# Substitutions in a minibinder against an HPr domain-containing protein

The target was an HPr domain-containing protein from Luteococcus.

Target sequence: MRQQTVTVTIPGGIHARIAAELAAVVAAHTSSVFLMAGRMTSLARSWEVLGLGVSQGEQVTVIADGRDEEQALAAVVALLGH

Starting binder sequence: SNKAVSDIVYNAAKKIIEEGGGSFSEDDEKEVLKEVESRLKKRGIKVEKRHLRIQIRAYAAYILRQLANQ

In silico complex, binder last:
Amino acid sequence: MRQQTVTVTIPGGIHARIAAELAAVVAAHTSSVFLMAGRMTSLARSWEVLGLGVSQGEQVTVIADGRDEEQALAAVVALLGH
Amino acid sequence: SNKAVSDIVYNAAKKIIEEGGGSFSEDDEKEVLKEVESRLKKRGIKVEKRHLRIQIRAYAAYILRQLANQ
Repeated sequence: MRQQTVTVTIPGGIHARIAAELAAVVAAHTSSVFLMAGRMTSLARSWEVLGLGVSQGEQVTVIADGRDEEQALAAVVALLGH
Repeated sequence: SNKAVSDIVYNAAKKIIEEGGGSFSEDDEKEVLKEVESRLKKRGIKVEKRHLRIQIRAYAAYILRQLANQ
């Protein structure tokens, strides 16, 4: 299991288009990927990420677990905090 | 729901860390998993055991970081 905390730099935060991009990125990997914002977690490929309520400039922790966890982590981090 | 699972996992992890004086062992993880599975079963909520372990470890790390910042 690998994890990294990032500041979300996306204008508008984690909105519907970003949720779709997360799902596409995670689908390219075999690892399970979670986002954690405060006391809330969601699978990164789930539309429930919109319920995290993450705005631009707020932090999330990306958690990846699986065979390609380092690659999955890097891909999601790049999407959110690039 | 996602909130119910998150609350159950967080509260179980927090309780065991506080009772253990700010530590979280592999045996603590197993105990939290048993408690969380029991509570979710009573609510009719199904979550993969692997996903519960990931969430337990993530919340334990979060709680321990908060304690270290006091």

All structures and binding effects described here were computed rather than measured.

## 1. N2T and Q55V

The substitutions N2T and Q55V decreased predicted affinity relative to the starting design. The binder's Asn2, in helix 1, had hydrogen-bonded to the backbone of target Thr41 and rested against Glu48. Its Gln55, in helix 3, had lain against target Phe34 and hydrogen-bonded to Thr41. Valine cannot form that bond, but the variant could not be placed reliably on the target, so the cause remained uncertain.

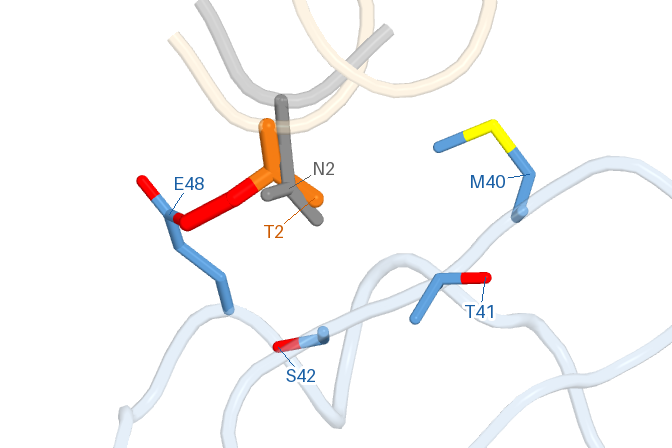
N2T near target Met40, Thr41, Ser42 and Glu48, with the old side chain gray, the new one orange and target residues blue. Each close-up shows one of several predicted models, with close polar atoms joined by dashes; the text goes by what most predictions agree on, which may be fewer bonds.

## 2. Q55V and R57Y

Pairing Q55V with R57Y also lowered predicted affinity, and the starting design stayed in place. Binder Arg57, in helix 3, had touched target Met1. No dependable binding mode emerged. The shared Q55V suggested that the hydrogen bond to target Thr41 mattered, although neither design isolated it.

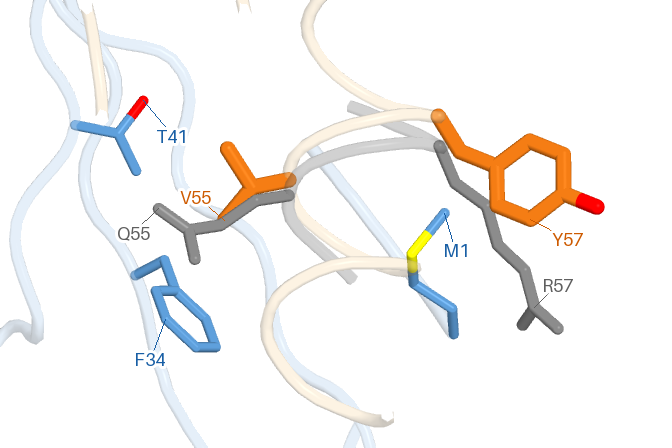
Q55V and R57Y with target Met1, Phe34 and Thr41.

## 3. S6N and A61Q

With S6N and A61Q, predicted affinity increased. In helix 1, binder Ser6 had touched target Met40 and hydrogen-bonded to the Thr41 backbone. Asn6 gave up the Met40 contact but bonded to both the backbone and side chain of Thr41. In helix 3, binder Ala61 had only grazed target Gln3, whereas the longer Gln61 hydrogen-bonded to it.

The new amides plausibly outweighed losses elsewhere: binder Lys3 left target Met40, and binder Arg50 and Tyr59 lost hydrogen bonds to target Ser32 and the Thr41 backbone, respectively. Both substitutions were carried forward.

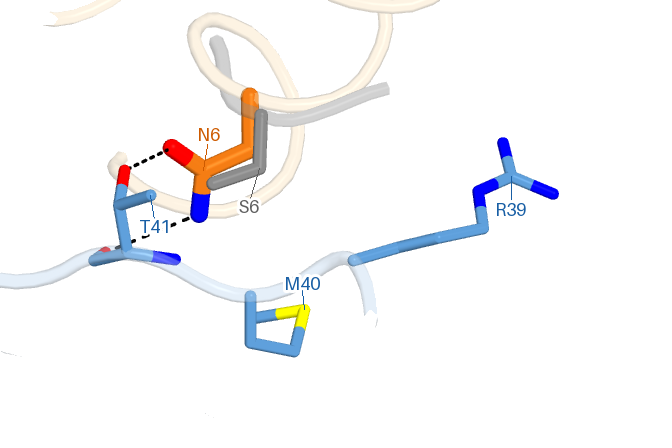
S6N beside target Arg39, Met40 and Thr41.

## 4. I54N

On its own, I54N sharply decreased predicted affinity against the best design so far. Binder Ile54, in helix 3, had packed against target Phe34 and Asp65. The variant had no trustworthy placement, but asparagine is similar in size and polar, which suggested that the aromatic ring needed a nonpolar partner.

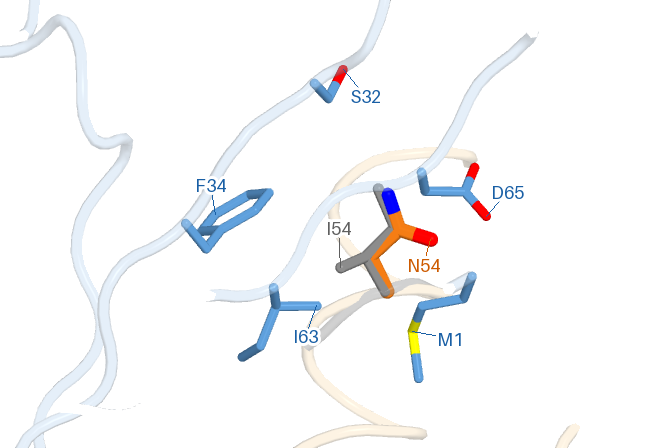
I54N, laid onto the earlier design's pose, with target Ser32, Phe34, Ile63 and Asp65.

## 5. R50K and Y59D

Predicted affinity fell steeply with R50K and Y59D, both in helix 3. Binder Arg50 had formed a salt bridge with target Asp65 and hydrogen-bonded to its backbone. Binder Tyr59 had covered target Met36, Arg39 and Thr41 and bonded to the Arg39 backbone. A charged aspartate may have been costly beside nonpolar Met36, but the complex was too uncertain to show this.

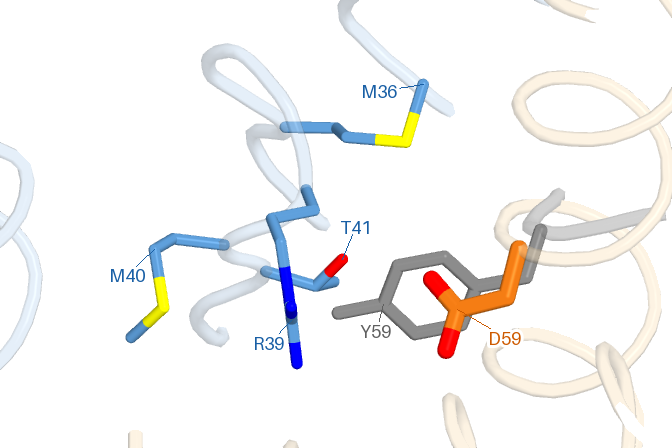
Y59D with target Met36, Arg39, Met40 and Thr41.

## 6. I54W and Q61S

Combining I54W and Q61S produced a large decrease in predicted affinity, with no convincing bound arrangement. Tryptophan may have been too bulky for the space beside target Phe34, and serine too short to reach target Gln3. Their effects could not be separated.

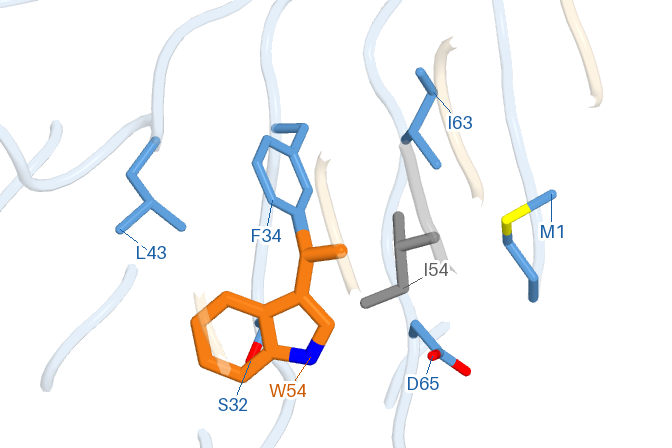
I54W among target Ser32, Phe34, Leu43, Ile63 and Asp65.

## 7. R50K and A58V

R50K together with A58V raised predicted affinity. In helix 3, binder Ala58 had contacted target Ile63, and the larger Val58 reached Met36 as well. Binder Lys50 lost the arginine's bonds to target Asp65 and merely brushed Ser32, while binder Tyr10 gained a hydrogen bond to target Arg39.

Better filling of a hydrophobic patch was a reasonable explanation, though A58V was not tested alone. The Asp65 salt bridge was evidently dispensable here. This became the best design so far.

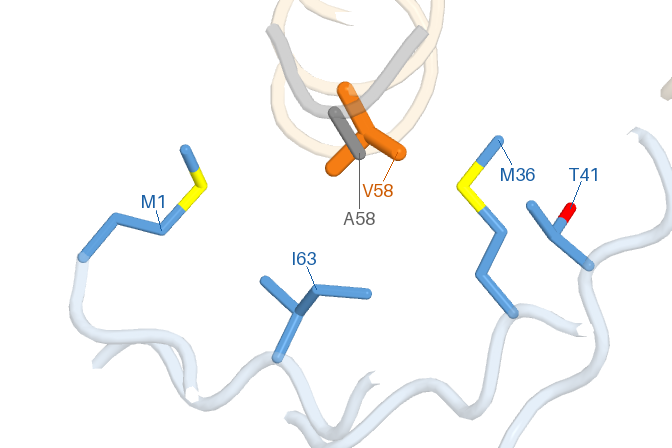
A58V with target Met1, Met36, Thr41 and Ile63.

## 8. N2S and N6E

After N2S and N6E, predicted affinity dropped greatly. Both binder asparagines had hydrogen-bonded to the backbone of target Thr41, and Asn2 had by now also bonded to target Glu48. Serine has less reach, and glutamate's charged side chain cannot donate a hydrogen bond. Either change might have loosened helix 1, although no reliable structure showed how.

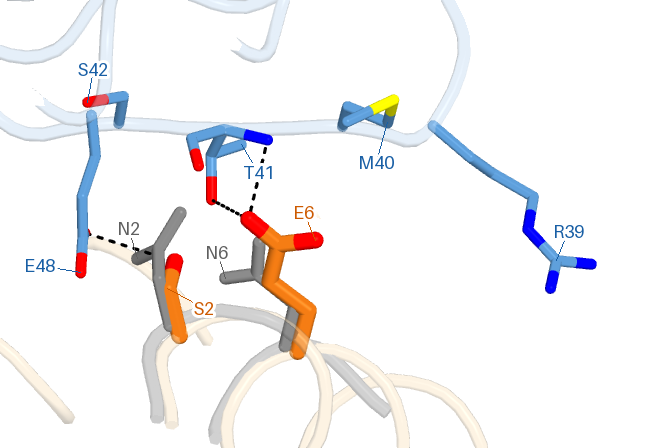
N2S and N6E near target Met40, Thr41, Ser42 and Glu48.

## 9. Y10F and I54Y

The design carrying Y10F and I54Y had much lower predicted affinity, and its position on the target was unresolved. In helix 1, phenylalanine lacked the hydroxyl that probably bonded binder Tyr10 to target Arg39. At binder position 54, another large aromatic side chain may have crowded target Phe34.

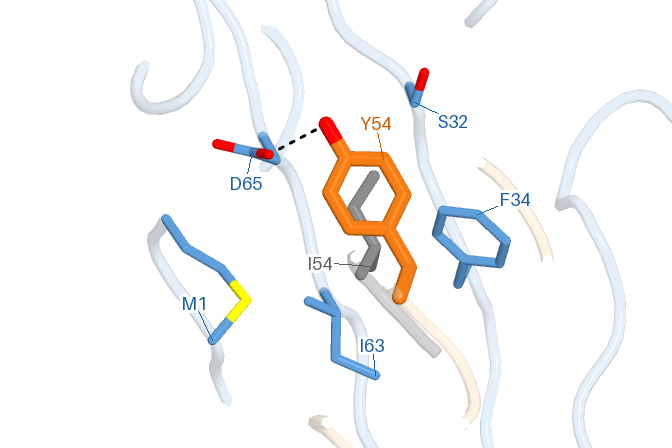
I54Y beside target Ser32, Phe34, Ile63 and Asp65.

## 10. N2R and I54L

N2R with I54L decreased predicted affinity substantially. Binder Arg2 formed a salt bridge with target Glu48 but lost the bond to the Thr41 backbone. Binder Leu54 still touched target Phe34 and Asp65 and added Met1 and Ser32, while binder Asp7 gained a salt bridge to target Arg39.

However, binder His51 and Tyr10 lost their hydrogen bonds to target Ser32 and Arg39, respectively, and binder Tyr59 left target Met36. The added contacts apparently did not compensate for those disturbed.

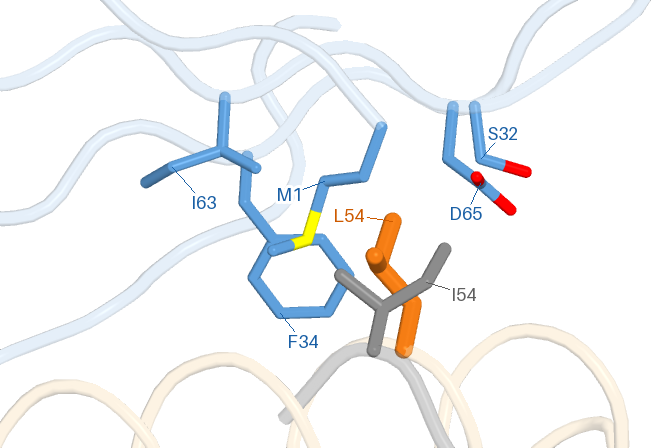
I54L with target Met1, Ser32, Phe34 and Asp65.

## 11. Y59E and Y62R

A steep decrease in predicted affinity followed Y59E and Y62R. Both binder tyrosines, in helix 3, had lain against target Met36 and Arg39. The new contacts could not be established, but charges beside the methionine, or repulsion between binder Arg62 and target Arg39, were possible causes.

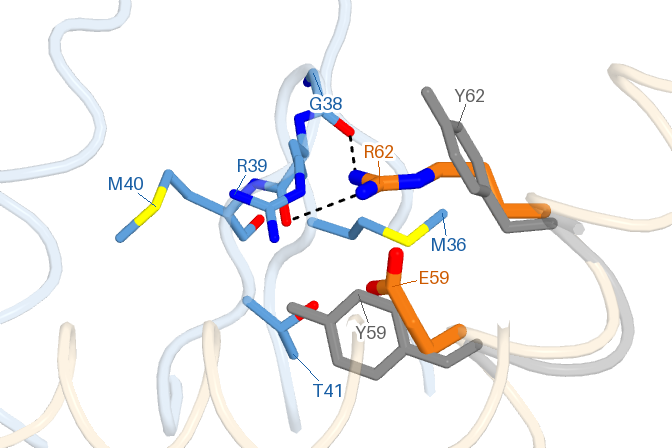
Y59E and Y62R near target Met36, Gly38, Arg39 and Thr41.

## 12. N6L and I54K

Introducing N6L and I54K greatly reduced predicted affinity and left no credible complex. Leucine could not reproduce the side-chain hydrogen bonds from binder Asn6 to target Thr41, and lysine brought a charge to the position facing target Phe34. Either mismatch could have contributed.

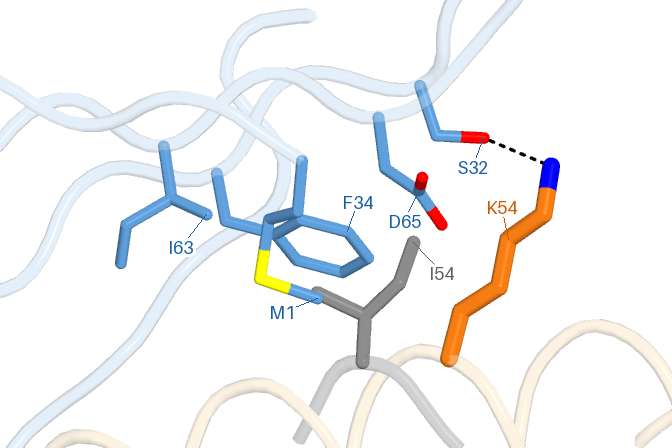
I54K among target Ser32, Phe34, Ile63 and Asp65.

## 13. Q55M

The single substitution Q55M caused a large decrease in predicted affinity. Binder Met55 still lay against target Phe34, but the hydrogen bond to Thr41 was gone. Because methionine is similar in length and preserved the packing, this was the clearest evidence that the glutamine's amide mattered.

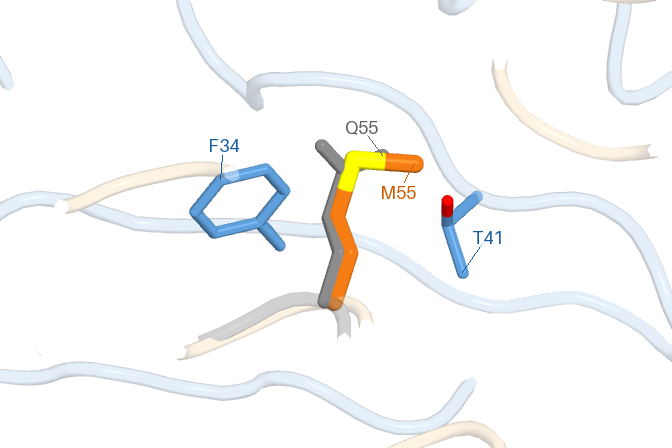
Q55M with target Phe34 and Thr41.

## 14. N2V and Q55F

Predicted affinity was far lower with N2V and Q55F, and the binder had no well-defined placement. Both substitutions replaced a residue bonded to target Thr41 with a nonpolar one, consistent with a need for polar partners around that threonine.

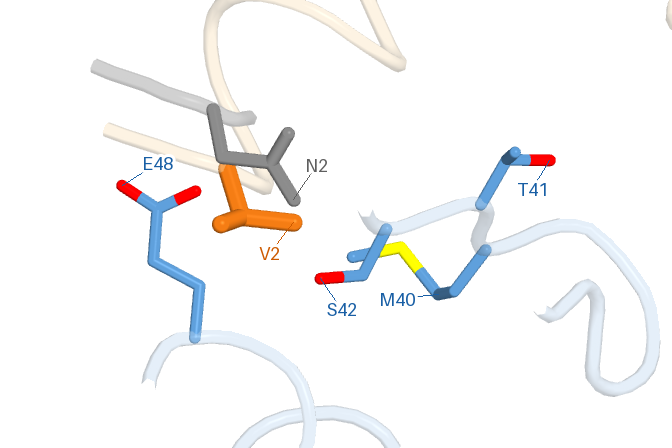
N2V beside target Met40, Thr41, Ser42 and Glu48.

## 15. K50T and Q61I

K50T and Q61I together lowered predicted affinity sharply. Binder Lys50 had made only glancing contact with target Ser32, whereas binder Gln61 had hydrogen-bonded to target Gln3. Isoleucine could not keep that bond, but without a dependable structure or separate tests, neither substitution could be singled out.

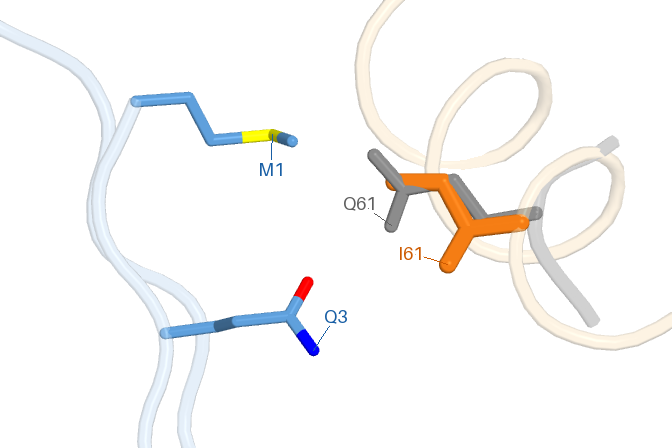
Q61I with target Met1 and Gln3.

## 16. Y59S

Y59S alone increased predicted affinity and was kept. Binder Ser59 only skimmed target Met36, giving up the tyrosine's packing and its bond to the Arg39 backbone. Elsewhere, binder Asn6 settled against target Met40 and Thr41, and binder Asp7 formed a salt bridge with target Arg39, which lost its hydrogen bond to binder Tyr10.

The local contacts did not explain the gain. A small, neutral residue may have let helix 1 sit more favorably, without the charge of the aspartate and glutamate tried earlier.

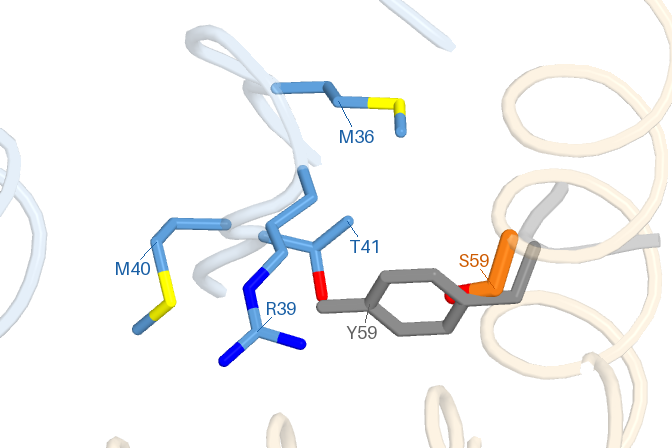
Y59S near target Met36, Arg39, Met40 and Thr41.

## The final design and what the target wants

Design 16 was the best overall, with predicted affinity far above that of the start. It carried S6N, R50K, A58V, Y59S and A61Q.

Final binder sequence: SNKAVNDIVYNAAKKIIEEGGGSFSEDDEKEVLKEVESRLKKRGIKVEKKHLRIQIRVSAQYILRQLANQ

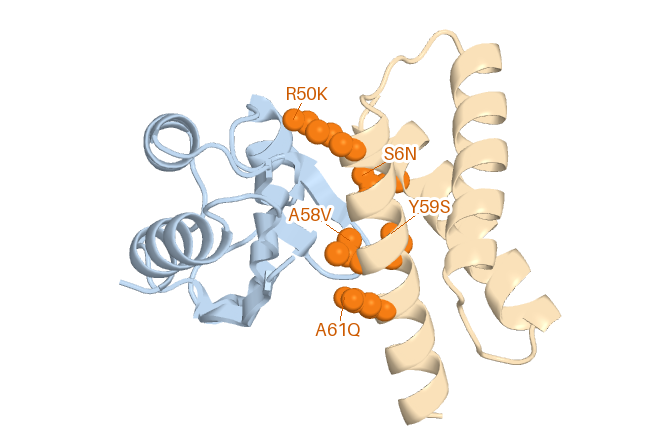
The whole final complex, with the target pale blue, the binder pale orange and side chains that differ from the start as orange spheres.

The predictions favored amide side chains at binder positions 2, 6 and 55, hydrogen-bonding to the backbone and side chain of target Thr41. They also favored compact hydrophobic packing on the target's strands, with binder Ile54 against Phe34 and binder Val58 against Met1, Met36 and Ile63.

Around these, binder His51 bonded to target Ser32 and lay against Phe34 and Leu43, binder Gln61 bonded to target Gln3, and binder Asp7, Tyr10 and Tyr62 engaged target Arg39. Binder position 59 did best with a small, neutral serine, and position 50 did not require a salt bridge.

The predictions argued against nonpolar replacements for the amides around target Thr41, charged residues at binder positions 59 and 62, and every replacement tried for binder Ile54, even leucine. Among these unfavorable substitutions, only I54N and Q55M were tested alone, so the other warnings are less certain.